# Tuning an antibody against a bacterial 8-oxo-dGTP diphosphatase

The target, a bacterial 8-oxo-dGTP diphosphatase: MLPIIVTAAILREGETVLITRRPLQSKHGGLWEFPGGKLDPNETPQEGLRRELREELGIDSEVGDIFEVVYFRYPQTPVLILAYECRHLDGVIQNIEVSEHRWVPVTELHRYDILPADAPIIARLQR

The starting antibody Fv, with heavy (H:) and light (L:) chains each numbered sequentially: VH: QVQLVQSGAELKKPGSSVKVSCKASGYNFDDLQINWVKQAPGQGLEWIGRIIPVSANTHYNQDFKDKATLTVDKSTNTAYMELSSLRSEDTAVYYCARGRLFDIDDWGQGTLVTVSS VL: DIQMTQSPSTLSASVGDRVTITCKASENIYPFLSWYQQKPGKAPKLLIYGASNLHTGVPSRFSGSGSGTDFTLTISSLQPDDFATYYCGQMYYEPGTFGQGTKVEVK

Co-folded model of the target and the binder:
Amino acid sequence: MLPIIVTAAILREGETVLITRRPLQSKHGGLWEFPGGKLDPNETPQEGLRRELREELGIDSEVGDIFEVVYFRYPQTPVLILAYECRHLDGVIQNIEVSEHRWVPVTELHRYDILPADAPIIARLQR
Amino acid sequence: QVQLVQSGAELKKPGSSVKVSCKASGYNFDDLQINWVKQAPGQGLEWIGRIIPVSANTHYNQDFKDKATLTVDKSTNTAYMELSSLRSEDTAVYYCARGRLFDIDDWGQGTLVTVSS
Amino acid sequence: DIQMTQSPSTLSASVGDRVTITCKASENIYPFLSWYQQKPGKAPKLLIYGASNLHTGVPSRFSGSGSGTDFTLTISSLQPDDFATYYCGQMYYEPGTFGQGTKVEVK
Repeated sequence: MLPIIVTAAILREGETVLITRRPLQSKHGGLWEFPGGKLDPNETPQEGLRRELREELGIDSEVGDIFEVVYFRYPQTPVLILAYECRHLDGVIQNIEVSEHRWVPVTELHRYDILPADAPIIARLQR
Repeated sequence: QVQLVQSGAELKKPGSSVKVSCKASGYNFDDLQINWVKQAPGQGLEWIGRIIPVSANTHYNQDFKDKATLTVDKSTNTAYMELSSLRSEDTAVYYCARGRLFDIDDWGQGTLVTVSS
Repeated sequence: DIQMTQSPSTLSASVGDRVTITCKASENIYPFLSWYQQKPGKAPKLLIYGASNLHTGVPSRFSGSGSGTDFTLTISSLQPDDFATYYCGQMYYEPGTFGQGTKVEVK
């Protein structure tokens, strides 16, 4: 089975990164993740990630270099996460399609209940 | 000073049920999951499942899906595990433990549940 | 399910000995393995998370290493307080699973 392609953003402010909490009504509600989402047909990963950041947080962003690629095996279907370095360009962060957002020091990410598929991204950030 | 305080030991008859409580303090209850772990006498550790307090979403080890029910009361920062249709093999110490998806860091003191006829 | 296999099951040692316990995961779990210590009648206690990170308050004689499937807990110079049962565990894939335990006992 081909994995679902998912994008994720590494947004930094100083030593902190942005994480978002999934909507409480969703399957993994209440867990934290790097912002992003499923790639739509006929868009590049960069276009998809910019769209997701607008939809979820109401912000415009610059999508830079790939930071990490994660293959994760969920029971129903695997995912392939394309995590990109990103820069916040415009807009005040709003919780549009997320229940919460938080700027977290990289050294404190282990204190959050992060989706396991994002765990290798955290390991890379802390090297 | 994170603390997880569990309810006291229970002596139960086969076929009955038991509800074990786990009161959390010293951190924001909504921030982290509560795991439940079984340790039968002289045995190792077996993960029962977890609950995410902010959403009440539950994840169960398939072996316990028809045995255990996990709930929370956010107004009292308390997690509960109910074991149904008790049998002798359910005799064990049951732990609640705070954790993330990488590890379990703080454990309650354990609750001995004894099932005997 | 990820099987966690510890070696040895029992280990006899003296104060001052270097103790090594191994844990093998049946699948790649990256470095997402924890080590726990348990004494009779007590709850388990986290020693090491992320394969090699010492939990707050744990003595520096404890160390961990490994990534992928093979992991090691080392006690550099065994102390009287270290006689206990040790478990490895992983929560990366559901269900969370633990090794069968390694009892470290006095020689």

All structures and binding effects here are computed predictions, not measurements.

## 1. H:V54S, H:F102I and L:Y49H

Carrying H:V54S, H:F102I and L:Y49H, the binder is predicted to attach far less firmly. In the parent sequence, H:V54 in CDR-H2 rests against the target's R21, L24 and G30, H:F102 in CDR-H3 covers A119, and framework residue L:Y49 grazes H110. The variant has no reliable modelled pose. Lost nonpolar surface may be responsible, but no single mutation can be blamed.

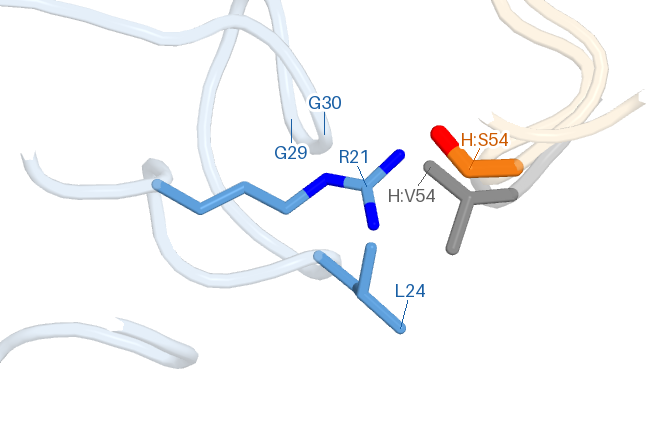
H:V54S near R21, L24, G29 and G30, with the old side chain gray, the new one orange and target residues blue. In every panel, a dashed line is a polar contact in that particular model; the discussion ignores those that don't recur across predictions.

## 2. H:I52V

The H:I52V variant is expected to bind the target much worse. H:I52 in CDR-H2 leans on the target's L31, and with valine the complex cannot be modelled with confidence. Only a methyl group is gone, which suggests that this contact needs isoleucine's full reach.

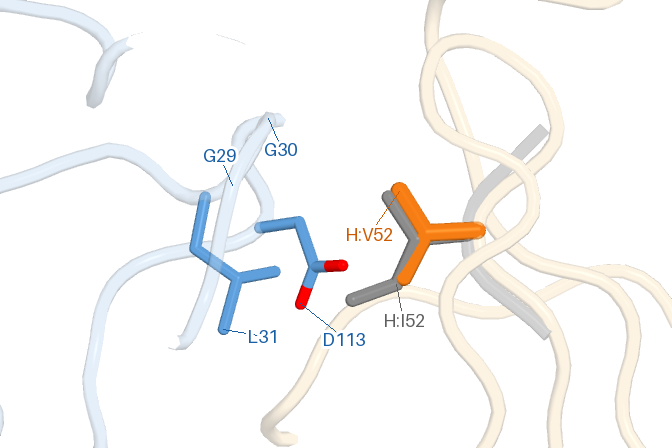
H:I52V beside the target's G29, G30, L31 and D113.

## 3. H:S55N, L:Y30W and L:F32Y

With H:S55N, L:Y30W and L:F32Y, predicted affinity falls relative to the parent sequence. H:N55 keeps serine's hydrogen bond to the G29 backbone and trades packing on L24 for a bond to its backbone. In CDR-L1, L:W30 lies on P120 as tyrosine did, while L:Y32 bonds to the backbone of A119 and A123 but leaves P120. The added hydrogen bonds may not repay the lost packing, since polar groups must shed water to form them.

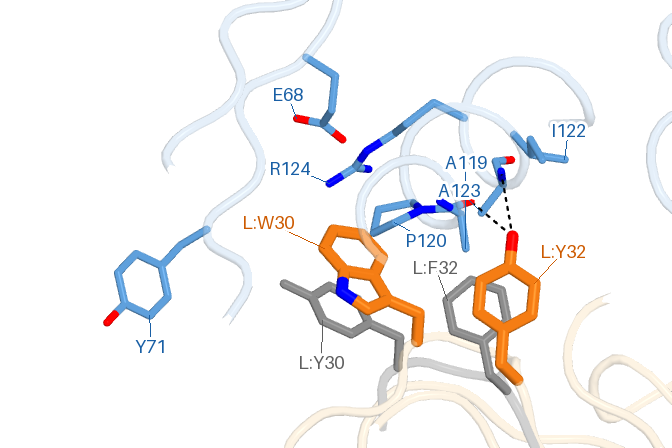
L:F32Y and L:Y30W with the target's Y71, A119, P120, I122 and A123.

## 4. H:V54E

Set against the parent sequence, H:V54E is a far weaker binder in the prediction. Glutamate might seem a natural partner for R21, yet no dependable pose emerges. Valine also touches L24 and G30, so a charge here probably intrudes on a largely nonpolar contact.

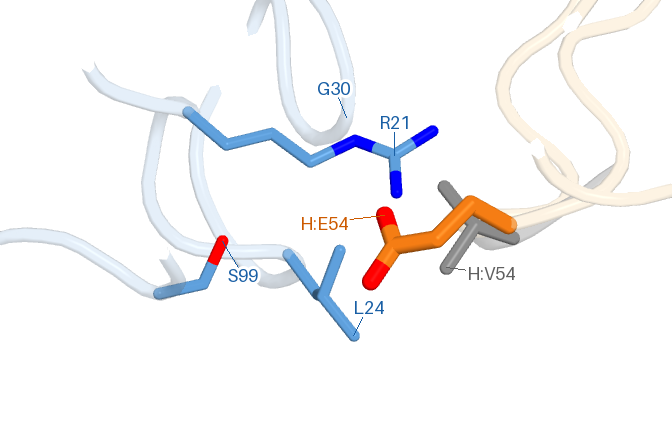
H:V54E laid onto the parent's pose, near the target's R21, L24 and G30.

## 5. L:Y92L

Carrying L:Y92L, the binder is expected to hold the target more firmly. Tyrosine at this CDR-L3 position spans F72, P116 and A119, whereas leucine settles on P116. Elsewhere, H:D31 gains a salt bridge to R21, L:P31 reaches A123, and L:F32 shifts from P120 to I122. The L:E27 salt bridge to R73 and the H:V54 contact with R21 are lost. The smaller side chain may let the whole antibody seat better. This variant becomes the parent sequence.

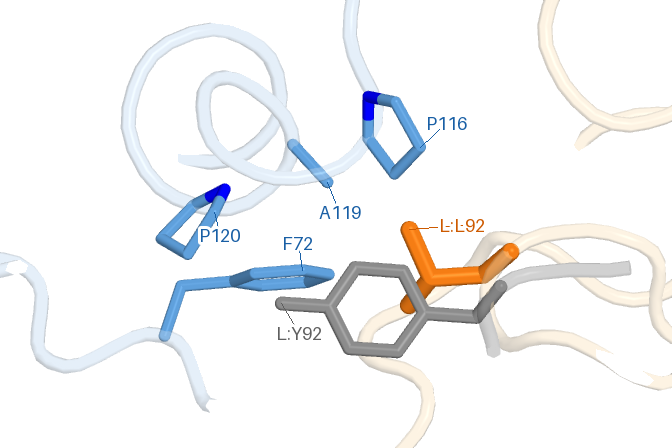
L:Y92L among the target's F72, P116, A119 and P120.

## 6. H:L101Q

The H:L101Q variant binds worse in the model. Leucine in CDR-H3 nestles against H110, I114 and I122, and its backbone pairs with that of Y112. Glutamine keeps I114 and picks up P116 and a backbone hydrogen bond with D113, but loses the rest. Although H:R100 gains contacts with H110 and R111, this hydrophobic spot seems to prefer leucine.

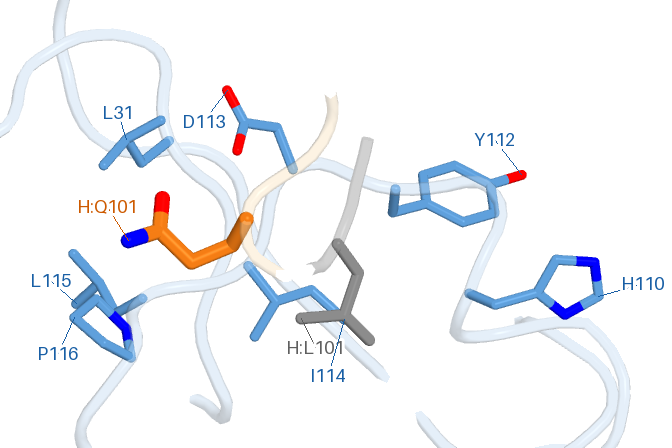
H:L101Q with the target's H110, Y112, D113, I114 and P116.

## 7. H:N57Q

With H:N57Q, computed affinity rises above that of the parent sequence. Asparagine in CDR-H2 only skims the target loop at S26, H28 and G29. Glutamine, a methylene longer, hydrogen-bonds to the backbone of S26 and H28 and lies against H28. That reach appears to outweigh a lost contact between H:L101 and I114, and the mutation is carried forward.

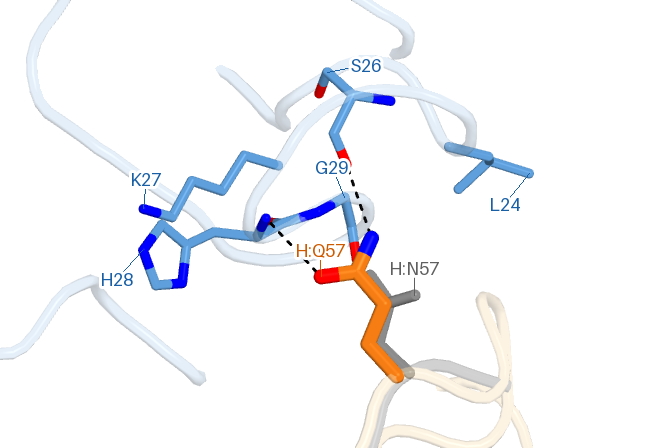
H:N57Q beside the target's S26, K27, H28 and G29.

## 8. H:D31Y, H:S55T and L:Y30G

The variant combining H:D31Y, H:S55T and L:Y30G is predicted to be a much weaker binder than its parent, and its placement is uncertain. Tyrosine adds bulk near R21 and D113, threonine adds a branch where serine bonds to the G29 backbone, and glycine removes the ring covering P120 and A123. Any of these could do the damage.

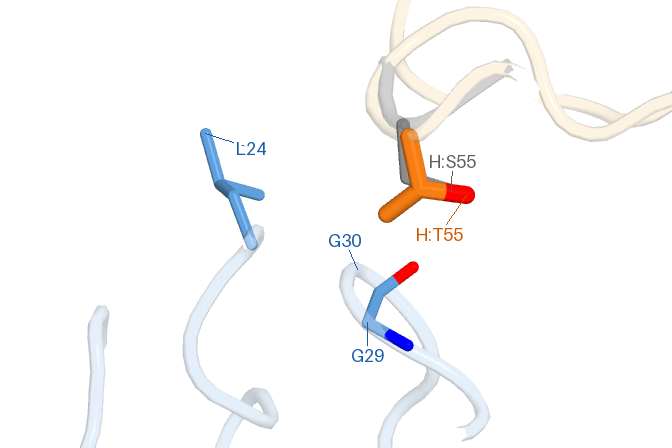
H:S55T laid onto the parent's pose, near the target's L24, G29 and G30.

## 9. L:Y93D

Carrying L:Y93D, the binder is predicted to grip less firmly. The CDR-L3 tyrosine sits against F72, while aspartate finds no lasting partner, even with R73 nearby. L:L92 also loses the hold it has on F72 in the current parent, and H:Q57 slips off H28. A short, charged side chain is probably a poor substitute for a ring here.

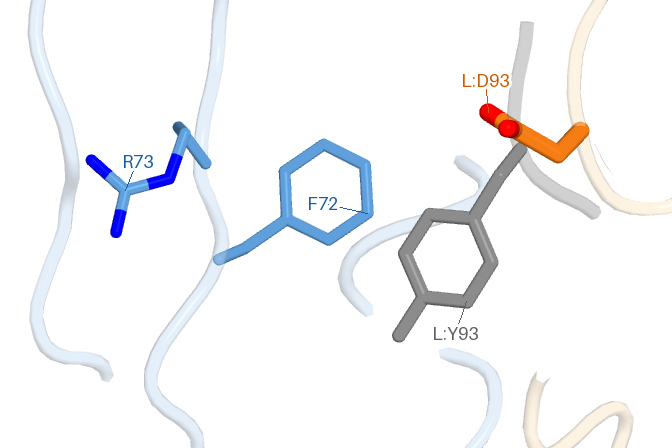
L:Y93D next to the target's F72 and R73.

## 10. H:D31S, L:Y49F and L:Y93D

The H:D31S, L:Y49F and L:Y93D variant is modelled to bind far worse. H:S31, like the aspartate, only brushes R21 and D113. L:F49 still touches H110 but lacks the hydroxyl that bonds to it in the parent. L:D93 again sits idle, and L:L92 moves from F72 and P116 to A119. The drop exceeds that of L:Y93D alone, so at least one of the other mutations likely adds to it.

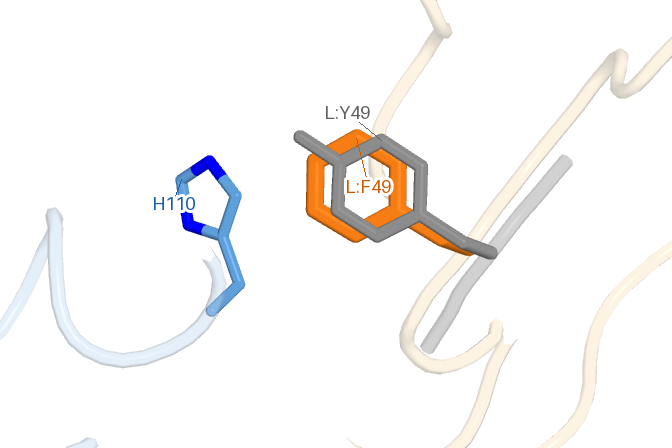
L:Y49F beside the target's H110.

## 11. H:V54I

With H:V54I, predicted affinity roughly matches the parent's. Isoleucine keeps valine's contact with L24 and extends to R21. The site apparently tolerates a larger branched hydrophobe without rewarding it, and the parent sequence stays as it is.

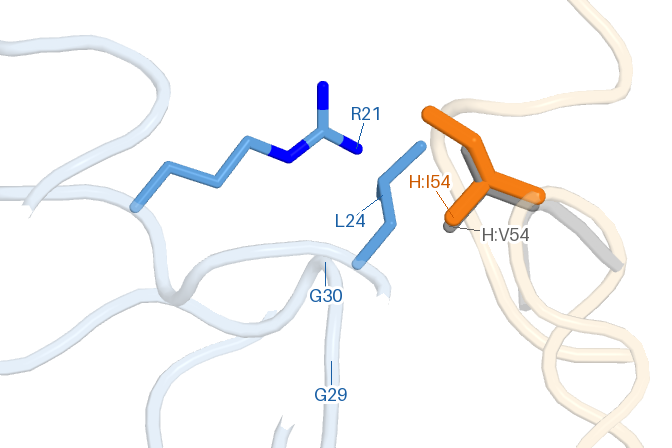
H:V54I with the target's R21, L24, G29 and G30.

## 12. L:Y30F and L:L92M

Against the parent sequence, the L:Y30F and L:L92M variant is a weaker binder by prediction. L:F30 retains P120 but loses tyrosine's contact with A123. L:M92 keeps F72 and exchanges P116 for A119 and P120. Either lost contact could matter, and touching more residues is evidently no guarantee of a better fit.

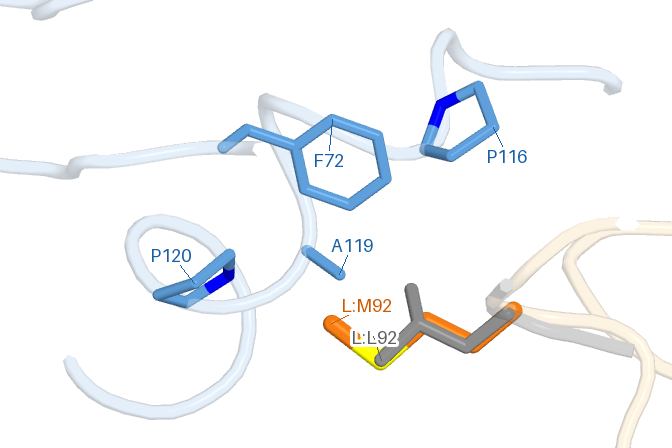
L:L92M among the target's F72, P116, A119 and P120.

## 13. H:V54I and H:G99I

Carrying H:V54I and H:G99I, the binder is expected to attach more firmly. H:I54 rests on L24 as valine did, and H:I99 in CDR-H3 just reaches D113, where glycine had no steady contact. H:Q33 gains L31 and switches to a backbone hydrogen bond with D113, while H:I52 gains H28. Since H:V54I alone changed little, H:G99I probably drives the gain, alone or with its partner, perhaps by repositioning nearby residues. Both join the parent sequence.

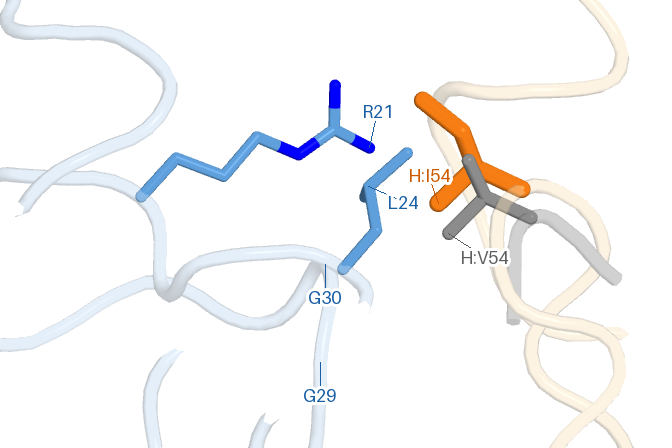
H:V54I near the target's R21, L24, G29 and G30.

## 14. H:I52L, H:I54Q and H:Q57S

The H:I52L, H:I54Q and H:Q57S variant is computed to bind much worse. H:L52 holds L31 but loses H28. H:Q54 stays on L24 and adds a hydrogen bond to R21, while H:S57 gives up glutamine's grip on S26 and H28. Neighbouring contacts with G29 and L31 disappear too. The mutations cannot be separated, but together they seem to loosen CDR-H2 from this loop.

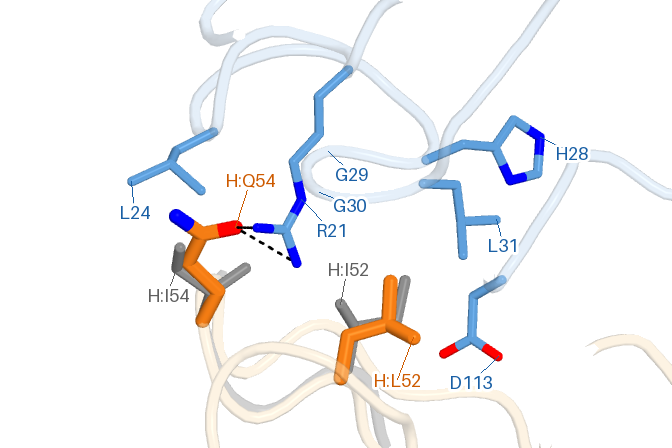
H:I54Q and H:I52L with the target's R21, L24, H28, G29 and L31.

## 15. L:F32M

With L:F32M, modelled affinity drops below the parent's. Phenylalanine covers A119, I122 and A123 on a target helix, whereas methionine retains only A119. A broad, rigid ring likely suits this surface better than a flexible chain, and new contacts from L:Y30 to the Y71 backbone and L:Y93 to R73 do not compensate.

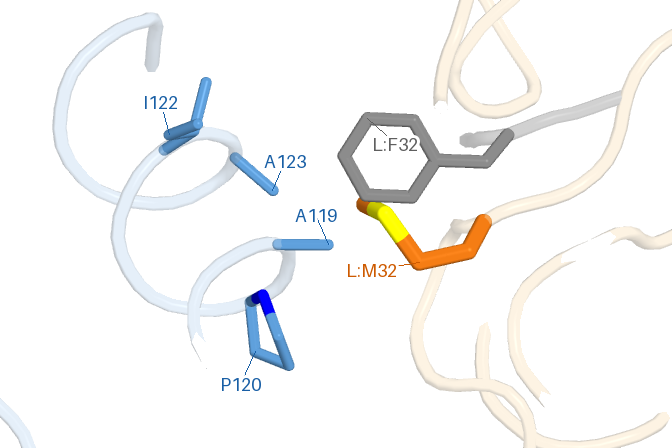
L:F32M against the target's A119, P120, I122 and A123.

## 16. H:D30N, H:Q33T and H:I104L

Set against its parent, the H:D30N, H:Q33T and H:I104L variant is a stronger predicted binder. In CDR-H1, H:N30 preserves the backbone hydrogen bond with R21. H:T33 leaves glutamine's packing on L31 and D113, but keeps the backbone bond with D113 and adds a side-chain bond to it. H:104 makes no steady contact either way. L:Y49 regains its bond to H110, while H:L101 loses a backbone bond with D113. The credit cannot be divided, and all three mutations are kept.

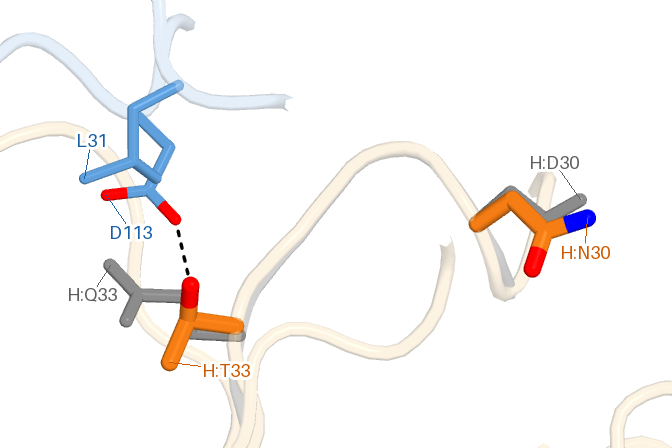
H:Q33T and H:D30N with the target's L31 and D113.

## What this target wants

The best design carries H:D30N, H:Q33T, H:V54I, H:N57Q, H:G99I, H:I104L and L:Y92L. It has a confident modelled interface and is predicted to bind far better than the starting antibody.

Its sequence: VH: QVQLVQSGAELKKPGSSVKVSCKASGYNFNDLTINWVKQAPGQGLEWIGRIIPISAQTHYNQDFKDKATLTVDKSTNTAYMELSSLRSEDTAVYYCARIRLFDLDDWGQGTLVTVSS VL: DIQMTQSPSTLSASVGDRVTITCKASENIYPFLSWYQQKPGKAPKLLIYGASNLHTGVPSRFSGSGSGTDFTLTISSLQPDDFATYYCGQMLYEPGTFGQGTKVEVK

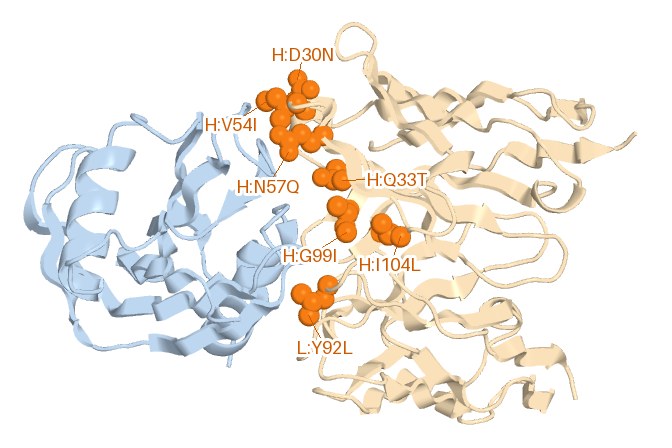
The final complex, with the target pale blue, the binder pale orange and side chains that differ from the start as orange spheres.

The predictions favor well-fitted nonpolar side chains across the target's P116–A123 helix and nearby F72: phenylalanine at L:32, leucine at L:92 and tyrosine at L:93. L:Y30 and H:F102 also cover this helix, though they were changed only in combinations. Next to it, H110 and I114 suit leucine at H:101.

Along the L24–L31 stretch, the models prefer isoleucine at H:52, valine or isoleucine at H:54, and a glutamine at H:57 long enough to reach the loop's backbone. The best design also has polar contacts from H:N30 and H:D31 to R21, H:T33 to D113, H:S55 to G29 and L:Y49 to H110, with isoleucine at H:99 as a likely indirect help.

The predictions argue against shortening H:I52, making H:101 polar, removing the ring at L:32, or placing an acid at H:54 or L:93 just because an arginine lies nearby.